# Reshaping a minibinder for a DUF4428 domain-containing protein

The target is a DUF4428 domain-containing protein from Lactiplantibacillus plantarum.

Target sequence: PMSKKCDVCGNKLKMFKSVPVIDGKVCHDCMKKIGVDYVELPLSMSIEEILTVKEIKDLQANNQIIDPQKRWAEYKNKLKQEKI

Starting binder: PSRRELARAAEDAIVLYSHHLRAALRGESFRDVLARNPRLRRRKDRLRRAADRSPAVLMIVEIAQRFFHRLYRRLRRRAQ

In silico complex, binder last:
């Protein structure tokens, strides 16, 4: 079987060093970057959602976003609209 | 790690992921689960420390994660 890669950063996954999400796998380092302990299981998260959270945290680190809950709400509303 | 340590890790993972599964099916975040359940948070912290120290525990964690992930996907489809 082929090596698996993290769907967020693209780095090669080692055995037992990833967390499953709805549509892929994410390495422990990327989970740490979004503030999720790797032993937790974020069952409803998608790769797009994880990338959105990472974007928000990167902007906060650069003092560029004031209301992360609003940005998150906008993303979730987008997902609901795209269900059509 | 001893048999007891492995058994505890398996129990901690099963309990933690059962709570995460129930929360996800109700539309609640896993963070809300931990916020309202200090004993579960202690189980999570204990499991994290054990997994950091032991590849065997880490394997148990990943096996449990895969099982509950598959179960969630099955149950979510039925709810839709």

All structures and binding changes here are computed predictions, unconfirmed by measurement.

## R73W

Binder R73, on helix 4, only grazes target I22. What does R73W do to binding strength?

Predicted strength decreases, so the starting design remains the running best. Tryptophan also just brushes I22, apparently adding bulk for no return. Binder F30 loses target V36 and P42, and binder Q65 loses its hydrogen bond to target E40.

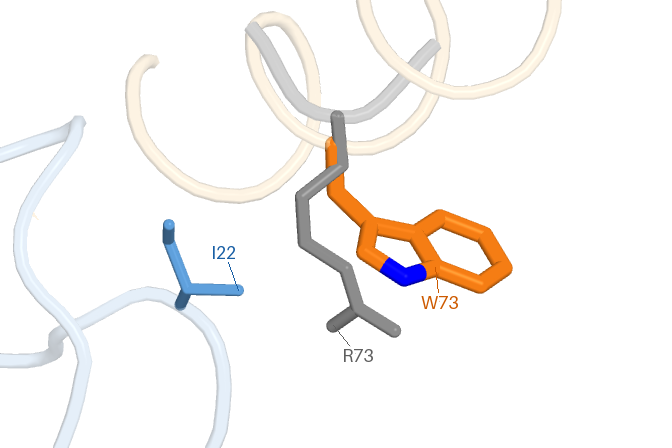
R73W beside target I22, with the old side chain gray, the new one orange and the target blue. Each close-up shows one of several predicted models, with close polar atoms joined by dashes; only those that persist from model to model count as bonds in the text.

## R31E, L58M and Q65I

Binder R31, on helix 2, hydrogen-bonds to the backbone of target G35. On helix 4, L58 contacts target F16, K17 and Y38, while Q65 touches target P20 and L41 and bonds to the Y38 and E40 backbone. Do R31E, L58M and Q65I improve binding, or are they a liability?

They are a serious predicted liability. No reliable complex emerges. Isoleucine cannot make glutamine's side-chain hydrogen bonds, but any of the substitutions could be responsible.

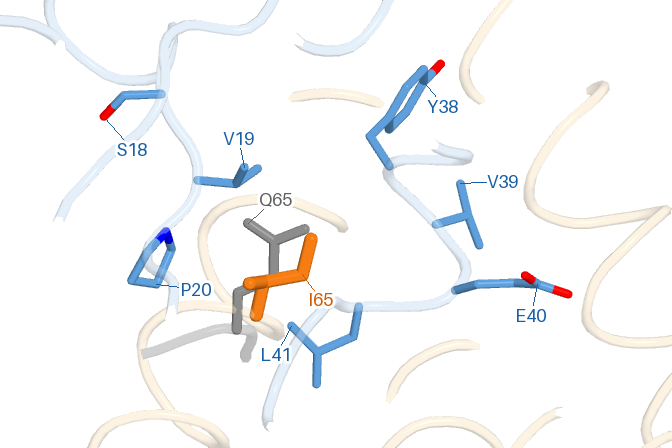
Q65I among target residues including P20, Y38, E40 and L41.

## Y17F, H20F, R31H and Q65R

On binder helix 1, Y17 and H20 lie against target E40 and L41, and Y17 also touches target V39 and bonds to its backbone. Binder R31 and Q65 hold the target backbone at G35 and at Y38 and E40, respectively. Should the combination Y17F, H20F, R31H and Q65R be avoided?

Yes, predicted binding drops. Binder F20 and R65 keep the old contacts, but F17, lacking a hydroxyl, loses the V39 bond, and H31 releases G35. Those missing bonds may explain the decline.

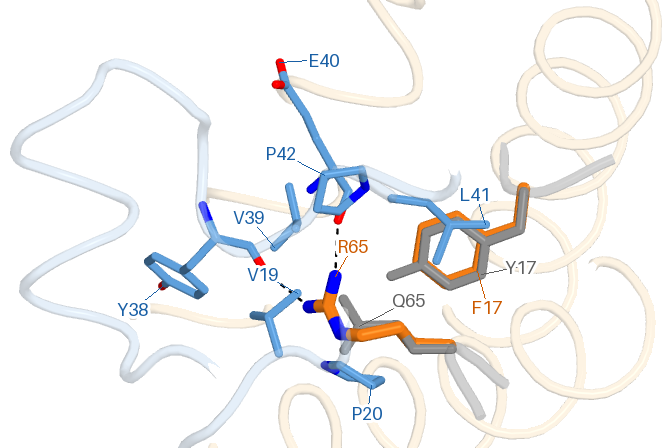
Q65R and Y17F near target V19, P20 and Y38 through P42.

## Y17H, H20A, L58F and E62L

Binder Y17 and H20 cover target V39 through L41. On helix 4, L58 and E62 share target F16, and E62 bonds to the backbone of target K17. How would a candidate carrying Y17H, H20A, L58F and E62L fare against the running best?

Far worse, the prediction says. It finds no dependable placement. Shrinking side chains at one patch while crowding another may be too disruptive.

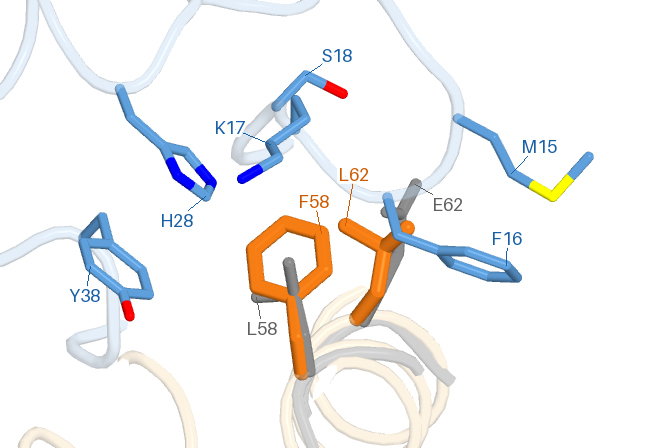
L58F and E62L laid onto the earlier pose, near target F16, K17 and Y38.

## R48Y, R66Y, Y72L and R76Y

Binder R48, on helix 3, lies along target D37, Y38 and V39, forming a salt bridge with D37. On helix 4, R66 contacts target S18 and P20, Y72 meets target L43, and R76 skims target I22. What is the impact of R48Y, R66Y, Y72L and R76Y?

Computed binding strength falls sharply. The bound arrangement is uncertain, though removing the charge that pairs with D37 is a plausible contributor.

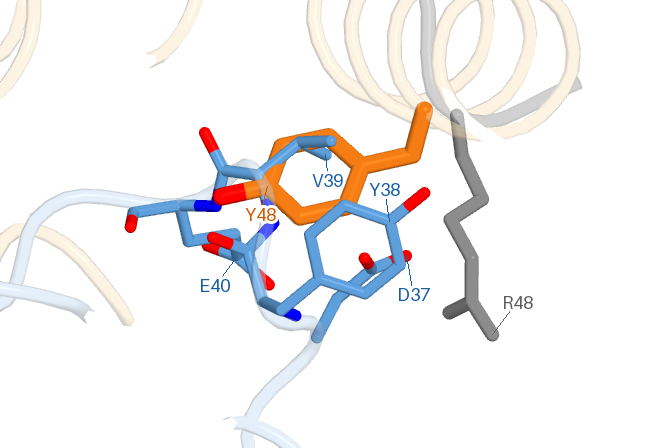
R48Y overlaid on the earlier pose, beside target D37 through E40.

## K44L, R66F and F68R

Binder K44, on helix 3, also pairs with target D37 and touches V39 and E40. Binder R66 bonds to target S18, and F68, on helix 4, lightly meets target L41 and L43. Do K44L, R66F and F68R help or hurt?

They are predicted to hurt badly, leaving no credible docking. Leucine cannot form a salt bridge, and a charge replacing F68 might disturb the binder's own packing.

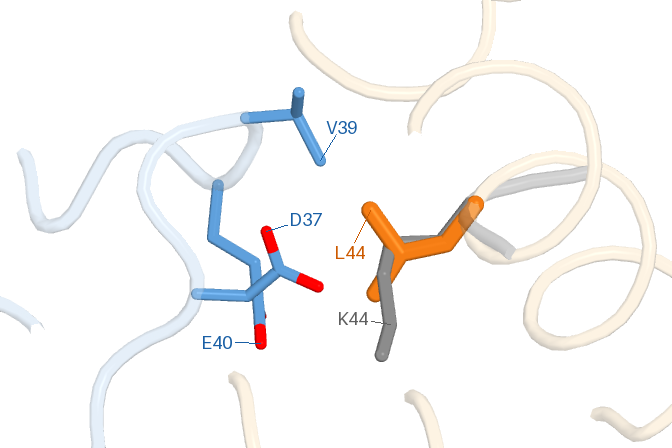
K44L placed on the earlier pose, with target D37, V39 and E40.

## R48D

Binder R48 offers its positive charge to target D37 and rests against Y38 and V39. Should R48D alone be avoided?

Yes, modelled binding drops steeply, with no convincing complex. This isolates position 48 as important. A short, negative aspartate probably repels D37 and gives up arginine's long packing surface.

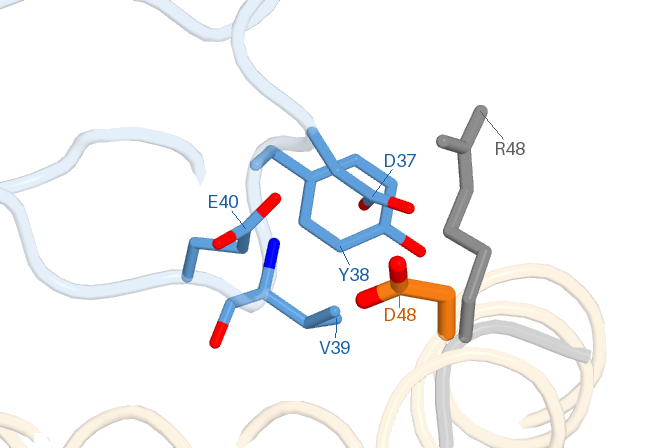
R48D superimposed on the earlier pose, facing target D37 through E40.

## H20N, R48H and A51L

Binder H20 touches target E40 and L41, while on helix 3, R48 pairs with target D37 and A51 meets target Y38. Were the binder to carry H20N, R48H and A51L, how would it compare?

It is expected to fare worse than the running best. Binder N20 bonds to the target backbone at L41 and L43, but H48 touches D37 without a salt bridge, L51 makes only glancing contact, and Y17 loses target V39 and L41. The new bonds apparently cannot compensate.

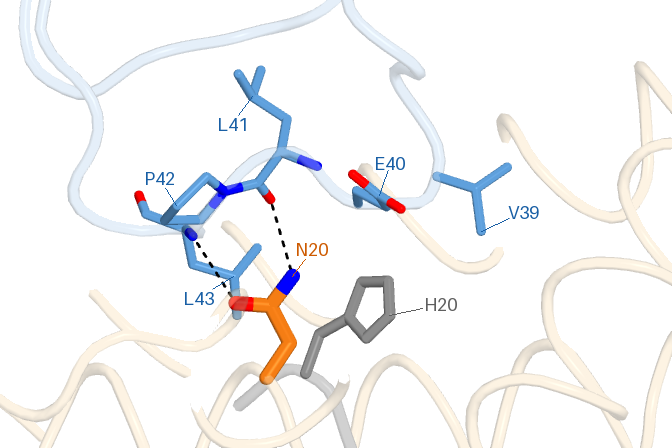
H20N alongside target V39 through L43.

## Y72F

Binder Y72 rests against target L43. How does Y72F, which removes only a hydroxyl, affect binding?

Predicted strength decreases. The ring keeps L43 and adds target S44, and binder K44 gains a salt bridge to target E40. However, binder H20 loses E40 and binder F30 loses target V36 and P42, suggesting an unfavorable shift in how the binder sits.

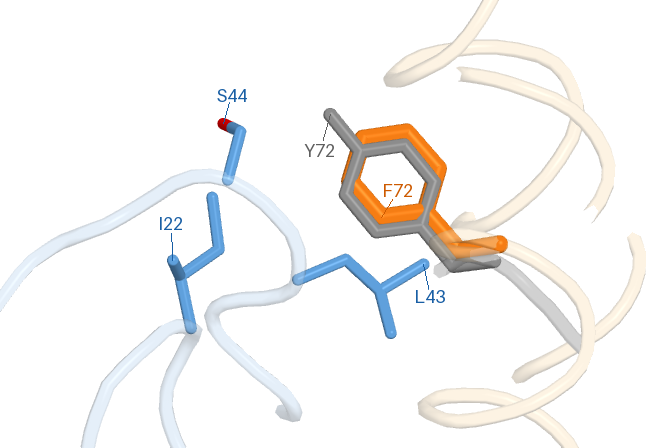
Y72F with target I22, L43 and S44.

## L16N, Y17W and A51M

Binder L16, on helix 1, scarcely reaches target V39, whose backbone bonds to binder Y17. Binder A51 touches target Y38. Are L16N, Y17W and A51M an improvement or a liability?

They are a predicted liability. Binder N16 and H20 now bond to the V39 backbone, and M51 contacts Y38 and V39. Yet W17 loses tyrosine's bond and its contacts with target E40 and L41, and helix 2 loses contacts too. The larger side chains may displace the binder.

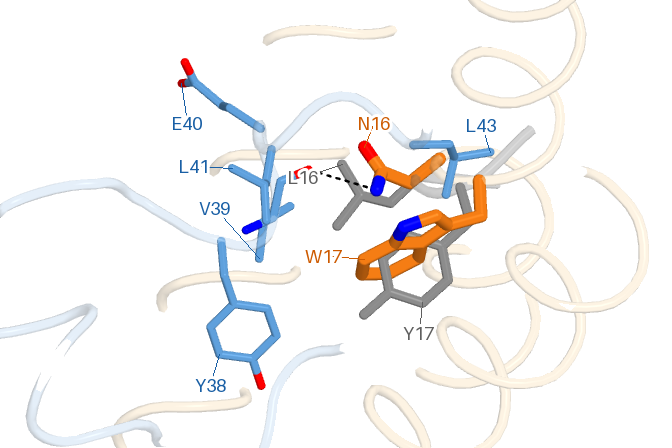
Y17W and L16N near target Y38 through L41 and L43.

## K44M, R66I and Y72F

Binder K44 pairs with target D37, R66 bonds to target S18, and Y72 touches target L43. Is K44M with R66I and Y72F a combination to avoid?

Yes, computed binding drops greatly, and the binder's position is unresolved. Y72F alone costs less, so losing the charged side chain at 44, 66 or both probably adds to the damage.

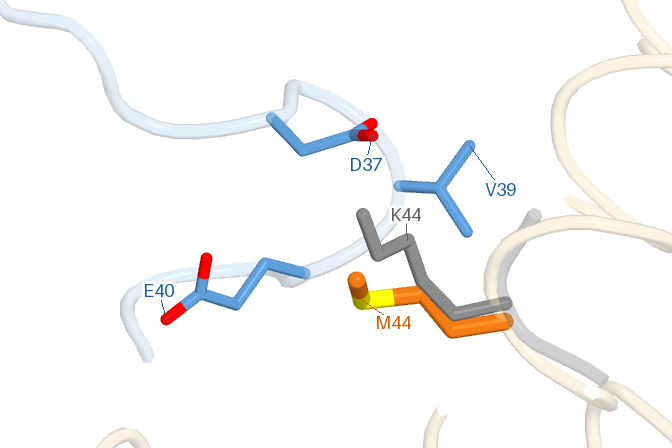
K44M beside target D37, V39 and E40.

## F30W, L34K and R48P

On binder helix 2, F30 contacts target V36, E40 and P42, and L34 brushes E40. Binder R48 pairs with target D37. How would F30W, L34K and R48P fare?

Far worse than the running best, by prediction. No trustworthy complex appears. Proline removes the salt bridge and may distort helix 3, although its effect is not isolated.

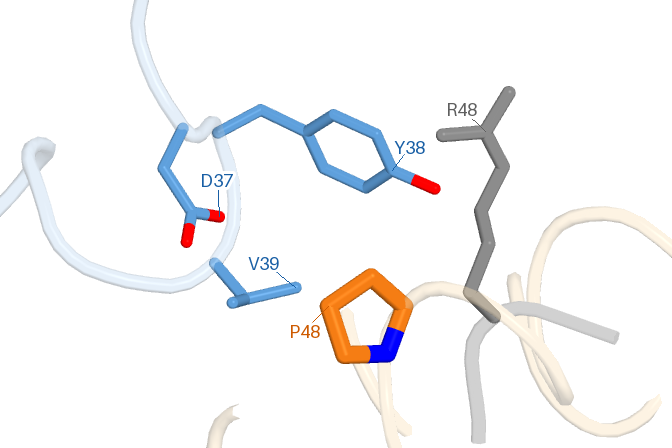
R48P next to target D37, Y38 and V39.

## Y17I, H20Y, L21M and R48M

Binder Y17, H20 and L21 line helix 1 against target V39, E40, L41 and L43, while R48 holds target D37. What happens with Y17I, H20Y, L21M and R48M?

Expected binding strength decreases greatly, and the new contacts cannot be assigned. Isoleucine lacks tyrosine's hydroxyl and methionine lacks arginine's charge, so lost polar interactions are a reasonable suspect.

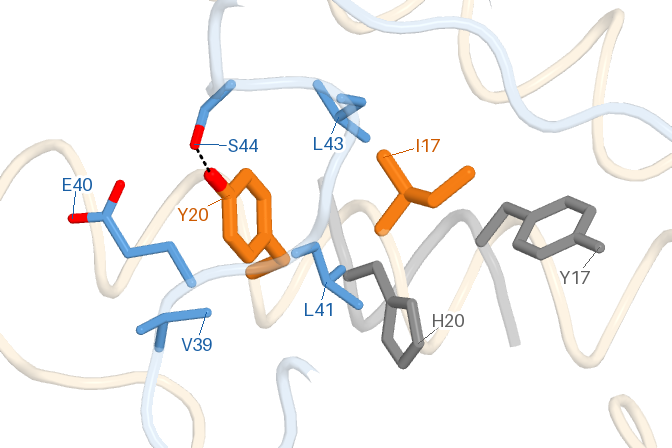
H20Y and Y17I near target V39, E40, L41, L43 and S44.

## E62D

Binder E62 leans on target F16 and bonds to the backbone of target K17. Does E62D improve binding or weaken it?

It improves predicted binding and becomes the running best. The shorter acid keeps F16 but loses the K17 bond. Binder K44 gains a salt bridge to target E40, while binder Q65 loses its E40 backbone bond. That bridge also appears in weaker candidates, so the contacts do not clearly explain the gain.

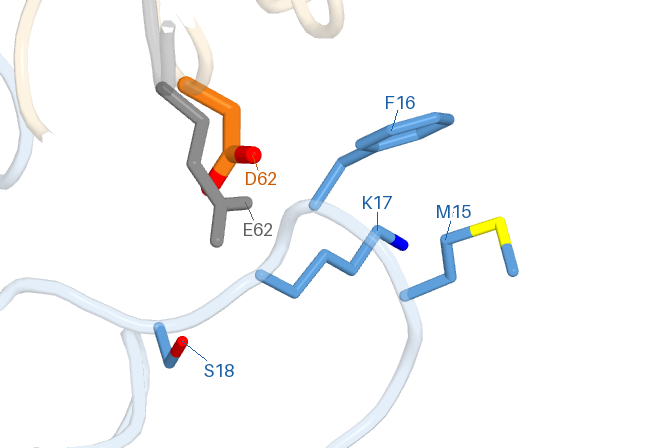
E62D beside target M15 through S18.

## F30L, R66E and H69L

In the running best, F30 only grazes target E40 and R66 has no lasting contact. Binder H69, on helix 4, touches target P20 and V21 and bonds to the V21 backbone. Should F30L, R66E and H69L be avoided?

No, together they boost predicted binding and are carried forward. Binder L30 meets target P42, and E66 touches P20 and forms a salt bridge with target K25. Binder L69 gives up the hydrogen bond but nestles among target P20, V21, I22 and L43. That nonpolar patch plausibly suits leucine, though no single substitution can claim the credit.

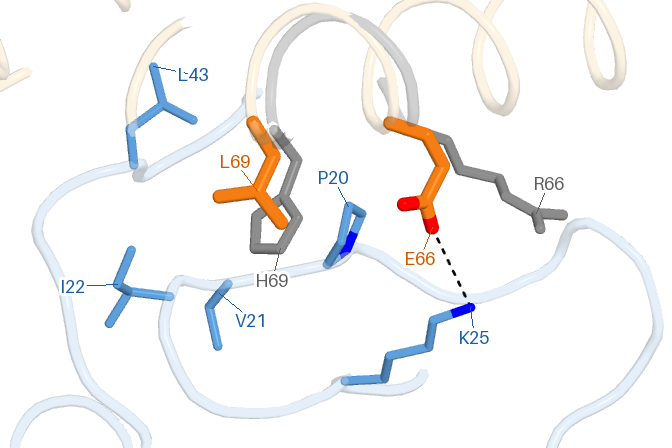
H69L and R66E with target P20, V21, I22, K25 and L43.

## R3P, E28Q, I63R and E66R

Binder R3 on helix 1, E28 in a loop and I63 on helix 4 make no persistent target contact, whereas E66 engages target P20 and K25. How would R3P, E28Q, I63R and E66R fare against the running best?

Better, according to the prediction, so they are kept. Binder P3 and Q28 remain uninvolved, R63 brushes target F16, and the restored R66 trades the salt bridge for a like charge near K25. Binder Q65 gains a bond to the backbone of target V39. These contacts leave the gain largely unexplained, but suggest the K25 bridge is dispensable.

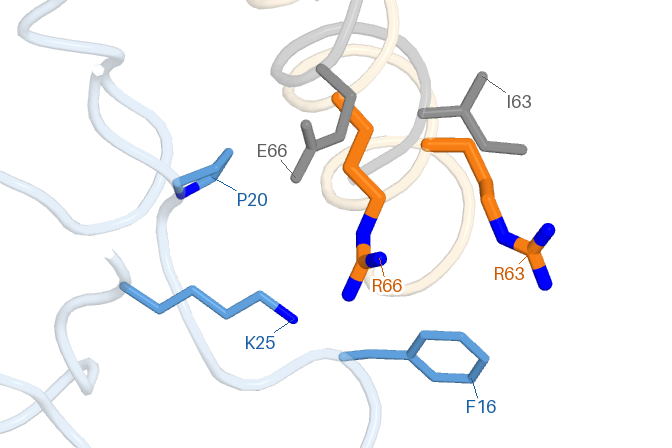
E66R and I63R near target F16, P20 and K25.

## What this target wants from a binder

The best design overall carries R3P, E28Q, F30L, E62D, I63R and H69L, and is predicted to bind far better than the start.

Final binder: PSPRELARAAEDAIVLYSHHLRAALRGQSLRDVLARNPRLRRRKDRLRRAADRSPAVLMIVDRAQRFFLRLYRRLRRRAQ

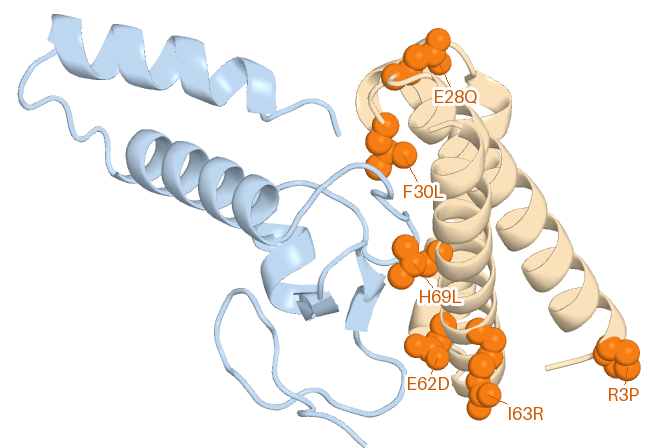
The final complex, with the target pale blue, the binder pale orange and side chains that differ from the start as orange spheres.

The predictions favor a polar grip on the target loop from D37 to L41. Long, positive side chains at binder positions 44 and 48 pair with D37, while binder Y17, H20, D52 and Q65 supply hydrogen bonds. The evidence is clearest for R48, the only one of these changed alone.

Around that grip, they favor nonpolar packing: binder L58 and M59 against target F16, binder L21 and A24 against target L43, and binder L69 and Y72 on the target patch of P20, V21, I22 and L43. Single substitutions favor aspartate over glutamate at binder position 62, tyrosine over phenylalanine at 72, and arginine over tryptophan at 73.

The predictions argue most directly against an acid at binder position 48. They also discourage removing the charge at 44 or 48 or replacing Y17 or Q65, since every candidate doing so fares worse, although nearly always with other substitutions alongside.